Engineer: The target is a lipoyl-binding domain-containing protein from Actinopolyspora, with this sequence: MTELLYCAEHPDRAPGNTRAVLVRWLATEGSLVRAGQPLAEVRRGRRHEHVRALATGTLHQQVRVGEPLFPGFPVGLIE

The starting binder, a 73-residue minibinder, is: SEELEEELEDLLENLAEYTEGMPEIMEKRKERVRESGGSSRAVLFYIRTKETFIRLIGETMEEIAEVEAELAQ

A model of the two together, with the target as the first chain:
Amino acid sequence: MTELLYCAEHPDRAPGNTRAVLVRWLATEGSLVRAGQPLAEVRRGRRHEHVRALATGTLHQQVRVGEPLFPGFPVGLIE
Amino acid sequence: SEELEEELEDLLENLAEYTEGMPEIMEKRKERVRESGGSSRAVLFYIRTKETFIRLIGETMEEIAEVEAELAQ
């Protein structure tokens, strides 16, 4: 089981100052995903970022659209 | 040093964001555990989220202490 983490794609001087929000999932709950595949869109300030799979497996979404996020936090699981 | 003072300000803002956000986010994770009837995935996600908050808060406090020590030299 591998955690799916939101990693900021454009770190800045104060990366935790701006909460991010989950905009949408690009892969559905229970689908097979592959390493490197973009799975979700996140907005942080004016930036749009992606959460990418770090492993191949079945996606389990654990954060809902509109929920706040911080960089480095888990947003799902891959089995 | 202006760069160190700027870094300290950023770290303090990050710490404030984590500590203000933790109760809100952890409550949402508790809701997921309740909604799932205590499923193993929801419980694991709750635990991992809490561990991540604790780790990042601790790391931020360590960085603050390091920067404060450098500013005092």
């Amino acid at each position: 089981m591998t955690e799916l983490l939101y990693c900021a794609e454009h770190p800045d001087r104060a990366p935790g100052n701006t909460r991010a929000v989950l905009v949408r999932w690009l892969a559905t709950e229970g689908s097979l995903v592959r390493a490197g595949q973009p799975l979700a869109e996140v907005r942080r300030g004016r930036r749009h970022e992606h959460v990418r799979a770090l492993a191949t497996g079945t996606l389990h979404q654990q954060v809902r659209v509109g929920e706040p996020l911080f960089p480095g936090f888990p947003v799902g699981l891959i089995e | 040093s202006e760069e160190l003072e700027e870094e300290l300000e950023d770290l303090l803002e990050n710490l404030a964001e984590y500590t203000e956000g933790m109760p809100e986010i952890m409550e949402k994770r508790k809701e997921r555990v309740r909604e799932s009837g205590g499923s193993s995935r929801a419980v694991l996600f709750y635990i991992r989220t809490k561990e991540t908050f604790i780790r990042l808060i601790g790391e931020t406090m360590e960085e603050i202490a390091e920067v404060e020590a450098e500013l005092a030299q």

Where do they meet?

Analyst: Two binder helices lie across target strands and loops. The site combines a nonpolar patch around the target's F70, F73 and P74 with charged residues such as E3, R19, E67 and E79. Every structure and binding change here is computed, not observed. Each design is compared with the best so far, the parent sequence.

Engineer: Could R41S weaken the interaction with the target?

Analyst: Yes, it is predicted to, so the parent sequence stays. R41, on the second helix, hydrogen-bonds to the target's H60, rests against H60 and L77, and forms a salt bridge with E79. Serine lacks both the reach and the charge, and this design cannot be placed reliably on the target.

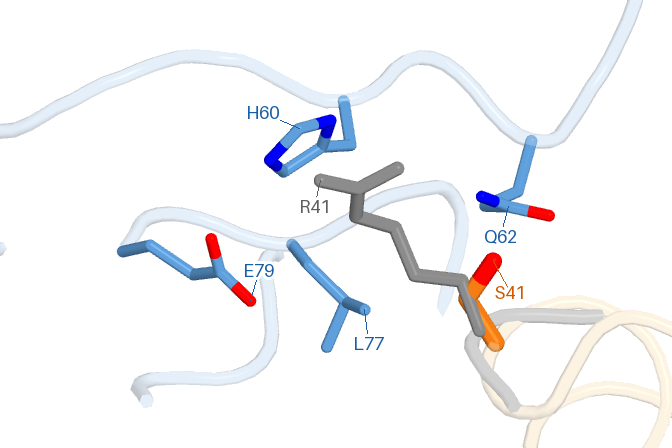
R41S near the target's H60, Q62, L77 and E79, with the old side chain gray, the new one orange and target residues blue. Dashes in these pictures mark polar contacts in a single prediction; the text counts only contacts that most of the models share.

Engineer: Does the R48Q variant lose affinity?

Analyst: Yes, predicted affinity falls, and the edit is dropped. R48, further along that helix, lies against the target's E3 and pairs with its charge. Neutral glutamine cannot make that salt bridge, which may explain why the binding position becomes uncertain.

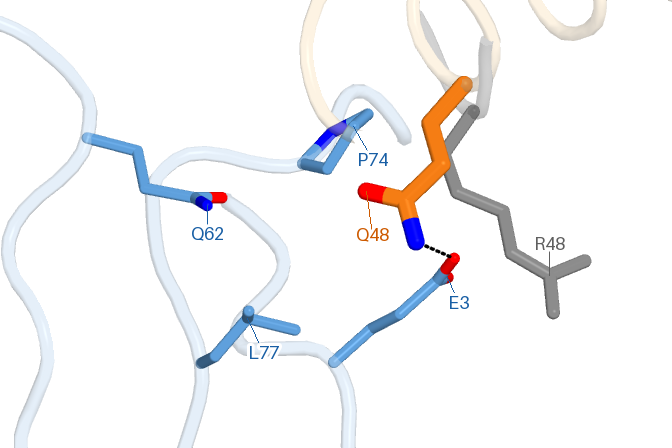
R48Q with the target's E3, Q62, P74 and L77.

Engineer: Summarise the binding consequence of R29L.

Analyst: Reduced binding is predicted, so R29 stays. From the first helix it forms a salt bridge with the target's E67. Leucine offers a carboxylate no partner, and no dependable arrangement of the complex emerges.

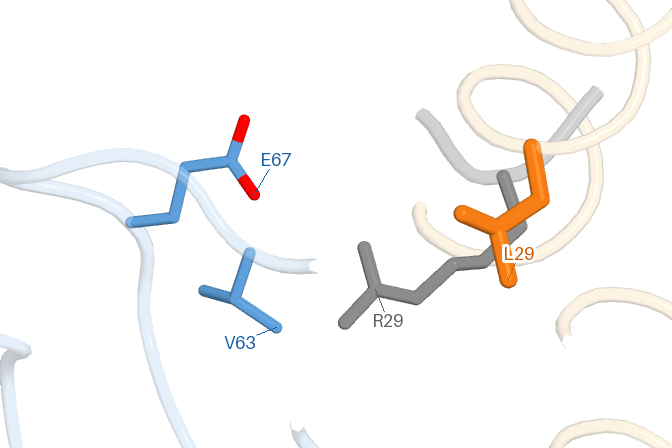
R29L with the target's V63 and E67.

Engineer: Would T52V compromise the binder's hold?

Analyst: Unlikely; the modelled hold tightens, and this becomes the parent sequence. T52, on the second helix, touches the target's F73, while valine touches G72 as well. Replacing a hydroxyl with a methyl keeps the shape and probably suits this nonpolar loop better. The binder's R41 also gains a backbone hydrogen bond with the target's Q62.

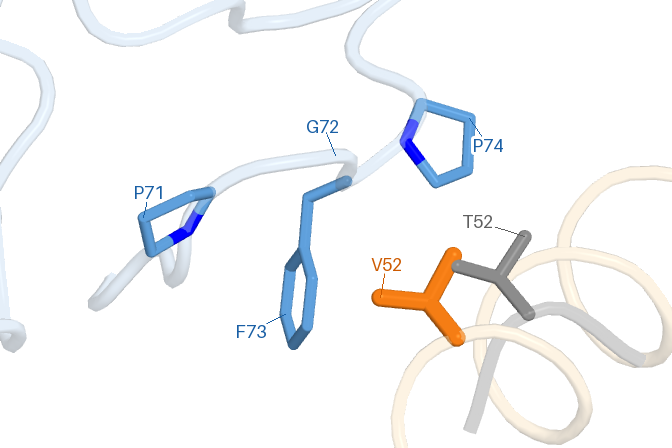
T52V with the target's P71, G72, F73 and P74.

Engineer: Can you tell me whether F45Y damages the interface?

Analyst: Yes, predicted binding suffers, and it is set aside. F45, on the second helix, nestles against the target's Q62, V63 and P74. Tyrosine keeps those contacts and hydrogen-bonds to the Q62 backbone, but R41's backbone bond to Q62 disappears. The hydroxyl may simply trade one bond for another while being costly to bury.

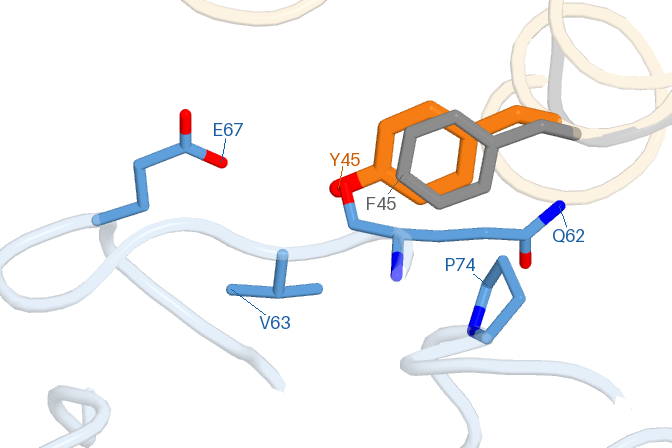
F45Y with the target's Q62, V63, E67 and P74.

Engineer: Does F45L sacrifice binding strength?

Analyst: No, computed strength is about the same, and the parent sequence keeps F45. Leucine loses the target's V63 but still meets Q62 and P74, suggesting that nonpolar bulk matters more here than an aromatic ring.

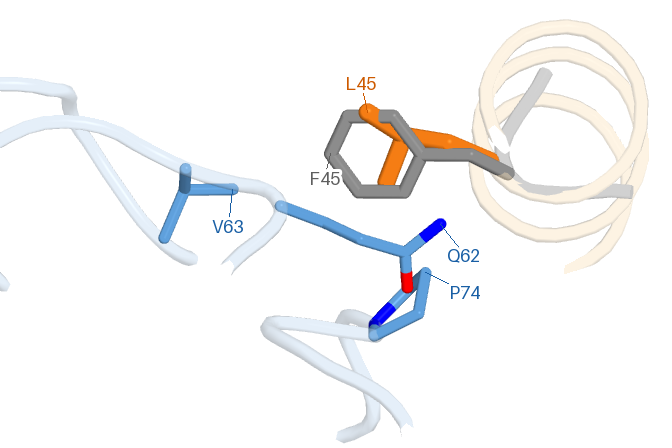
F45L with the target's Q62, V63 and P74.

Engineer: Could L56G weaken the interaction?

Analyst: Yes, it likely does, so L56 remains. In the parent sequence this second-helix leucine leans on the target's F70. Glycine makes no lasting contact and tends to loosen helices. R41's backbone bond to Q62 goes too, and a new salt bridge from the binder's E7 to the target's R13 apparently cannot compensate.

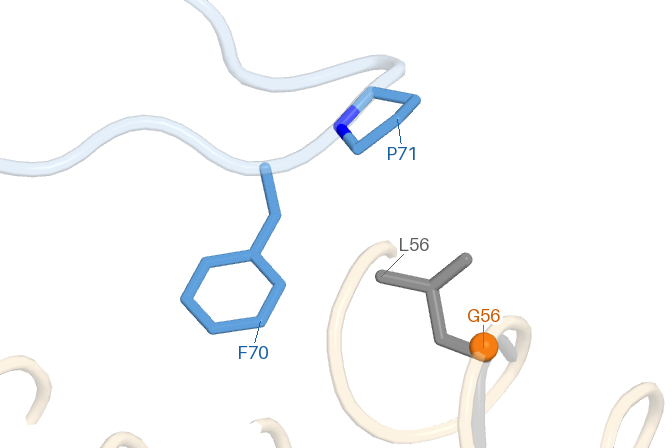
L56G with the target's F70 and P71.

Engineer: Does the R48W variant lose affinity?

Analyst: Yes, the predicted loss is large, and it is rejected. R48 now touches the target's P74 besides pairing with E3; with tryptophan, the binder has no trustworthy placement. Like glutamine, it removes the charge, and its rigid bulk may also fit poorly.

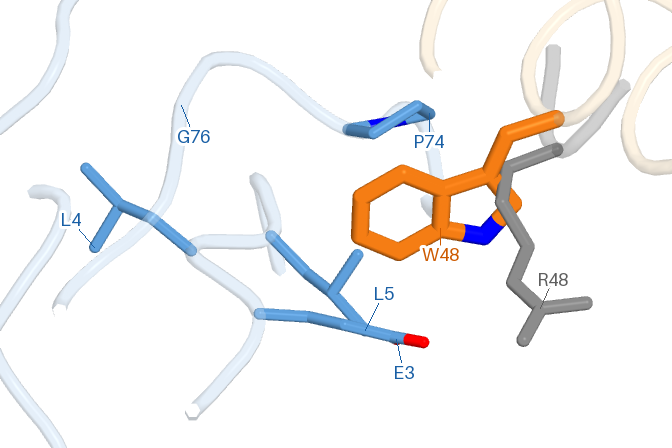
R48W with the target's E3, L4, L5, P74 and G76.

Engineer: What is the binding consequence of E7Y?

Analyst: Enhanced binding is predicted, making this the parent sequence. E7, early in the first helix, has no persistent target contact, whereas tyrosine lies against the target's P15. Aromatic rings pack well on proline, which plausibly helps. Meanwhile, the hydrogen bond to the target's T18 passes from the binder's E17 to its Y18.

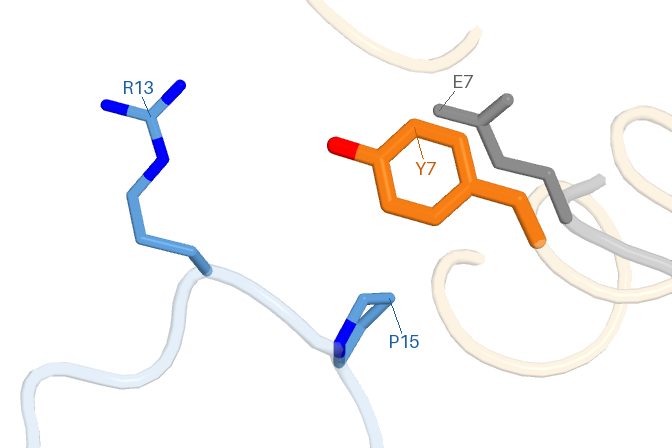
E7Y with the target's R13 and P15.

Engineer: Would Y18R compromise the hold?

Analyst: Yes, severely in the prediction, so Y18 stays. This first-helix tyrosine hydrogen-bonds to the target's T18 and packs against T18 and F70. Arginine still touches F70 but turns to the backbone of the target's G16 and N17. The first helix gains contacts with the target's R13, A14 and P15, while the binder's R41, R48 and V52 lose theirs with Q62, P74 and G72, respectively. That suggests the binder shifts at the second helix's expense.

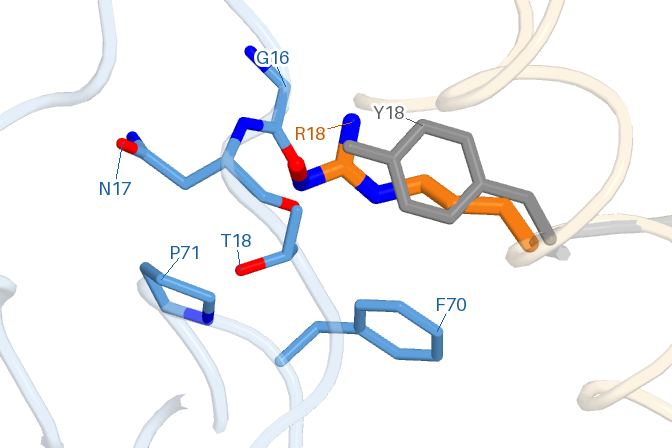
Y18R with the target's G16, N17, T18, F70 and P71.

Engineer: Can you tell whether G21A damages the interface?

Analyst: It likely benefits binding instead, and joins the parent sequence. G21, on the first helix, has no regular target contact; alanine's methyl reaches the target's F70 and may steady the helix too. The binder's E17 gains a salt bridge with the target's R19, although Y18 loses its hydrogen bond to T18.

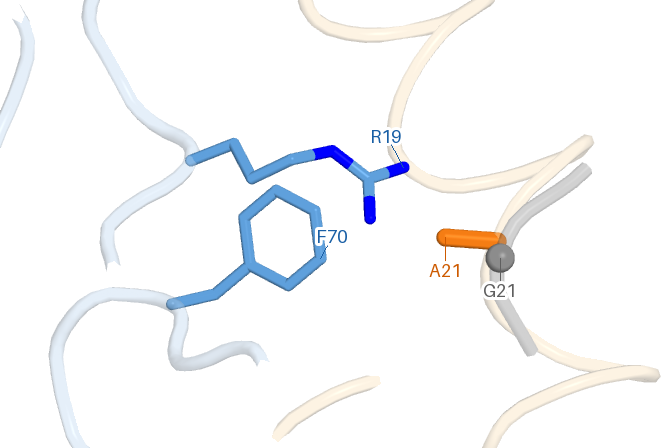
G21A with the target's R19 and F70.

Engineer: Does V52A sacrifice binding strength?

Analyst: Yes, computed strength drops, so V52 is retained. Alanine keeps the target's F73 but loses G72, and the binder's D10 leaves the target's R13, while its L44 and L56 pick up L77 and F70. As with threonine, missing G72 accompanies weaker predicted binding, so valine probably fills this spot best of the three.

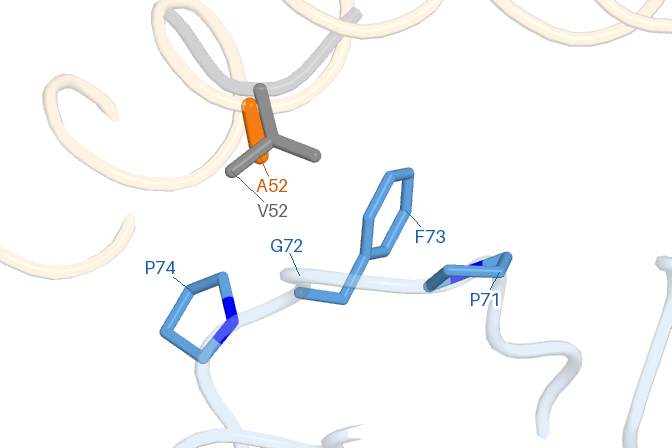
V52A with the target's P71, G72, F73 and P74.

Engineer: Could E17D weaken the interaction?

Analyst: Unlikely; it should strengthen it, and it enters the parent sequence. The shorter aspartate, on the first helix, keeps glutamate's salt bridge with the target's R19 and contact with F70, but gives up a hydrogen bond to T18. The binder's Y18 takes that bond over and L56 meets F70, while D10 loses R13 and I25 loses F70. These mixed changes leave the cause unclear.

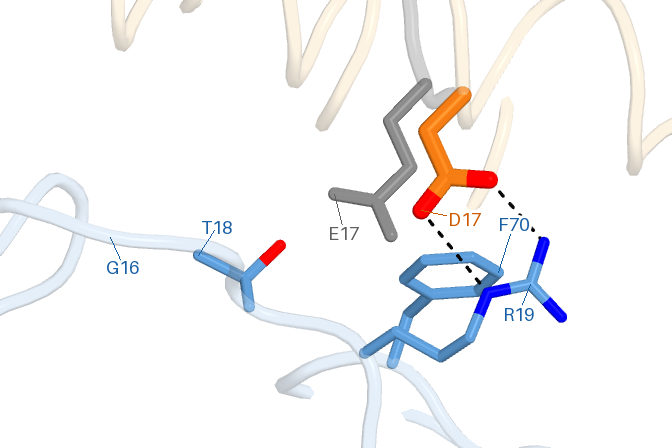
E17D with the target's G16, T18, R19 and F70.

Engineer: Does the N14D variant lose affinity?

Analyst: Yes, modelled affinity declines, and N14 stays. This first-helix asparagine only grazes the target's G16, N17 and T18. Aspartate packs against P15 and hydrogen-bonds to the G16 backbone, so the contacts don't explain the loss. Another negative charge near the binder's D10 and D17 may be costly.

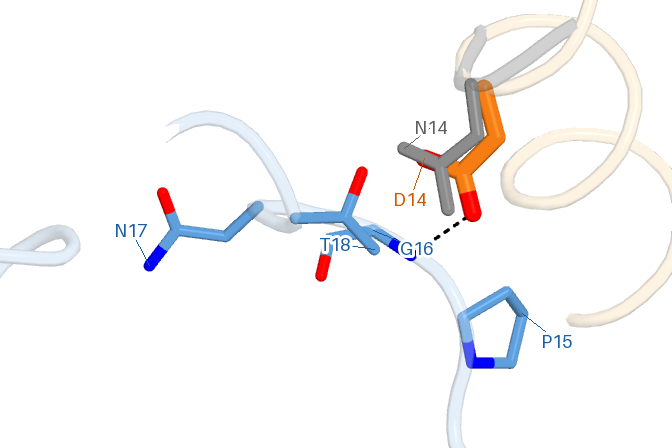
N14D with the target's P15, G16, N17 and T18.

Engineer: Summarise the binding consequence of Y18F.

Analyst: Reduced binding is expected, so the parent sequence stands. Phenylalanine touches the target's T18 and F70, but lacks the hydroxyl that bonds tyrosine to T18, a plausible reason for the loss.

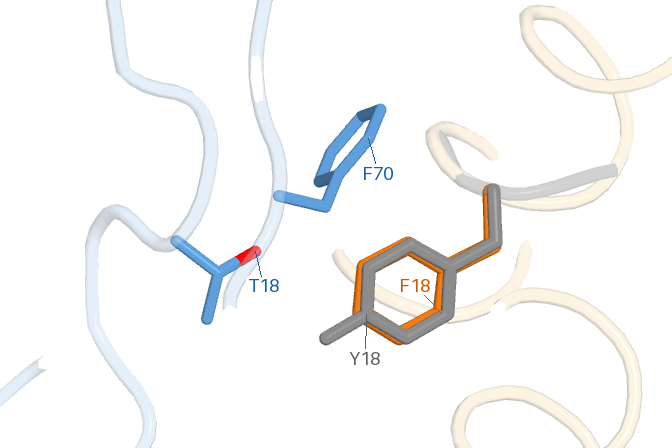
Y18F with the target's T18 and F70.

Engineer: Would Y18H compromise the hold?

Analyst: Yes, the predicted hold loosens, and Y18 is kept. Histidine preserves both the hydrogen bond to the target's T18 and the F70 contact, so that bond alone is not enough. Taken with arginine and phenylalanine, this suggests the position needs tyrosine's large ring and hydroxyl together.

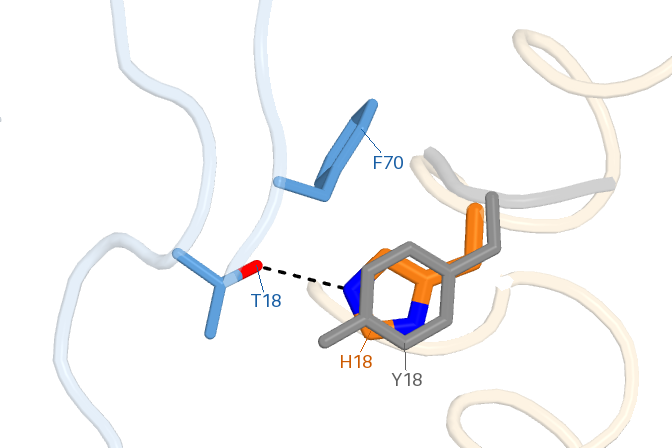
Y18H with the target's T18 and F70.

Engineer: Which design comes out best overall?

Analyst: The one carrying E7Y, E17D, G21A and T52V: SEELEEYLEDLLENLADYTEAMPEIMEKRKERVRESGGSSRAVLFYIRTKEVFIRLIGETMEEIAEVEAELAQ

It is predicted to bind far better than the start, with a confidently modelled interface in which Y7 now rests on the target's R13.

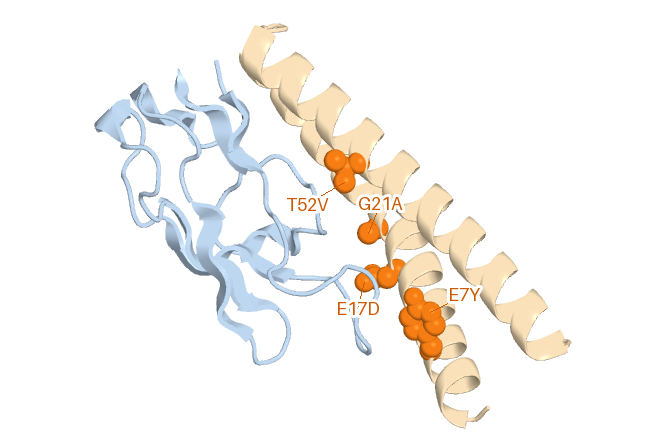
The final complex, with the target pale blue, the binder pale orange and the changed side chains as orange spheres.

Engineer: What does this target want from a binder?

Analyst: The predictions favor a nonpolar core bordered by matched charges. Binder positions 21, 52 and 56 suit alanine, valine and leucine against the target's F70 to F73 loop, alongside the untested I25, T49 and F53. Position 45 takes phenylalanine or leucine. Tyrosine is favored at 7 and 18, and aspartate at 17, facing the target's R19. Arginine is favored at 41 and 48, facing E79 and E3, and at 29, which pairs with E67 in the starting design.

They disfavor removing those positive charges, shrinking 52 or 56, replacing Y18, and putting tyrosine at 45 or aspartate at 14, where an added hydrogen bond still comes with weaker predicted binding.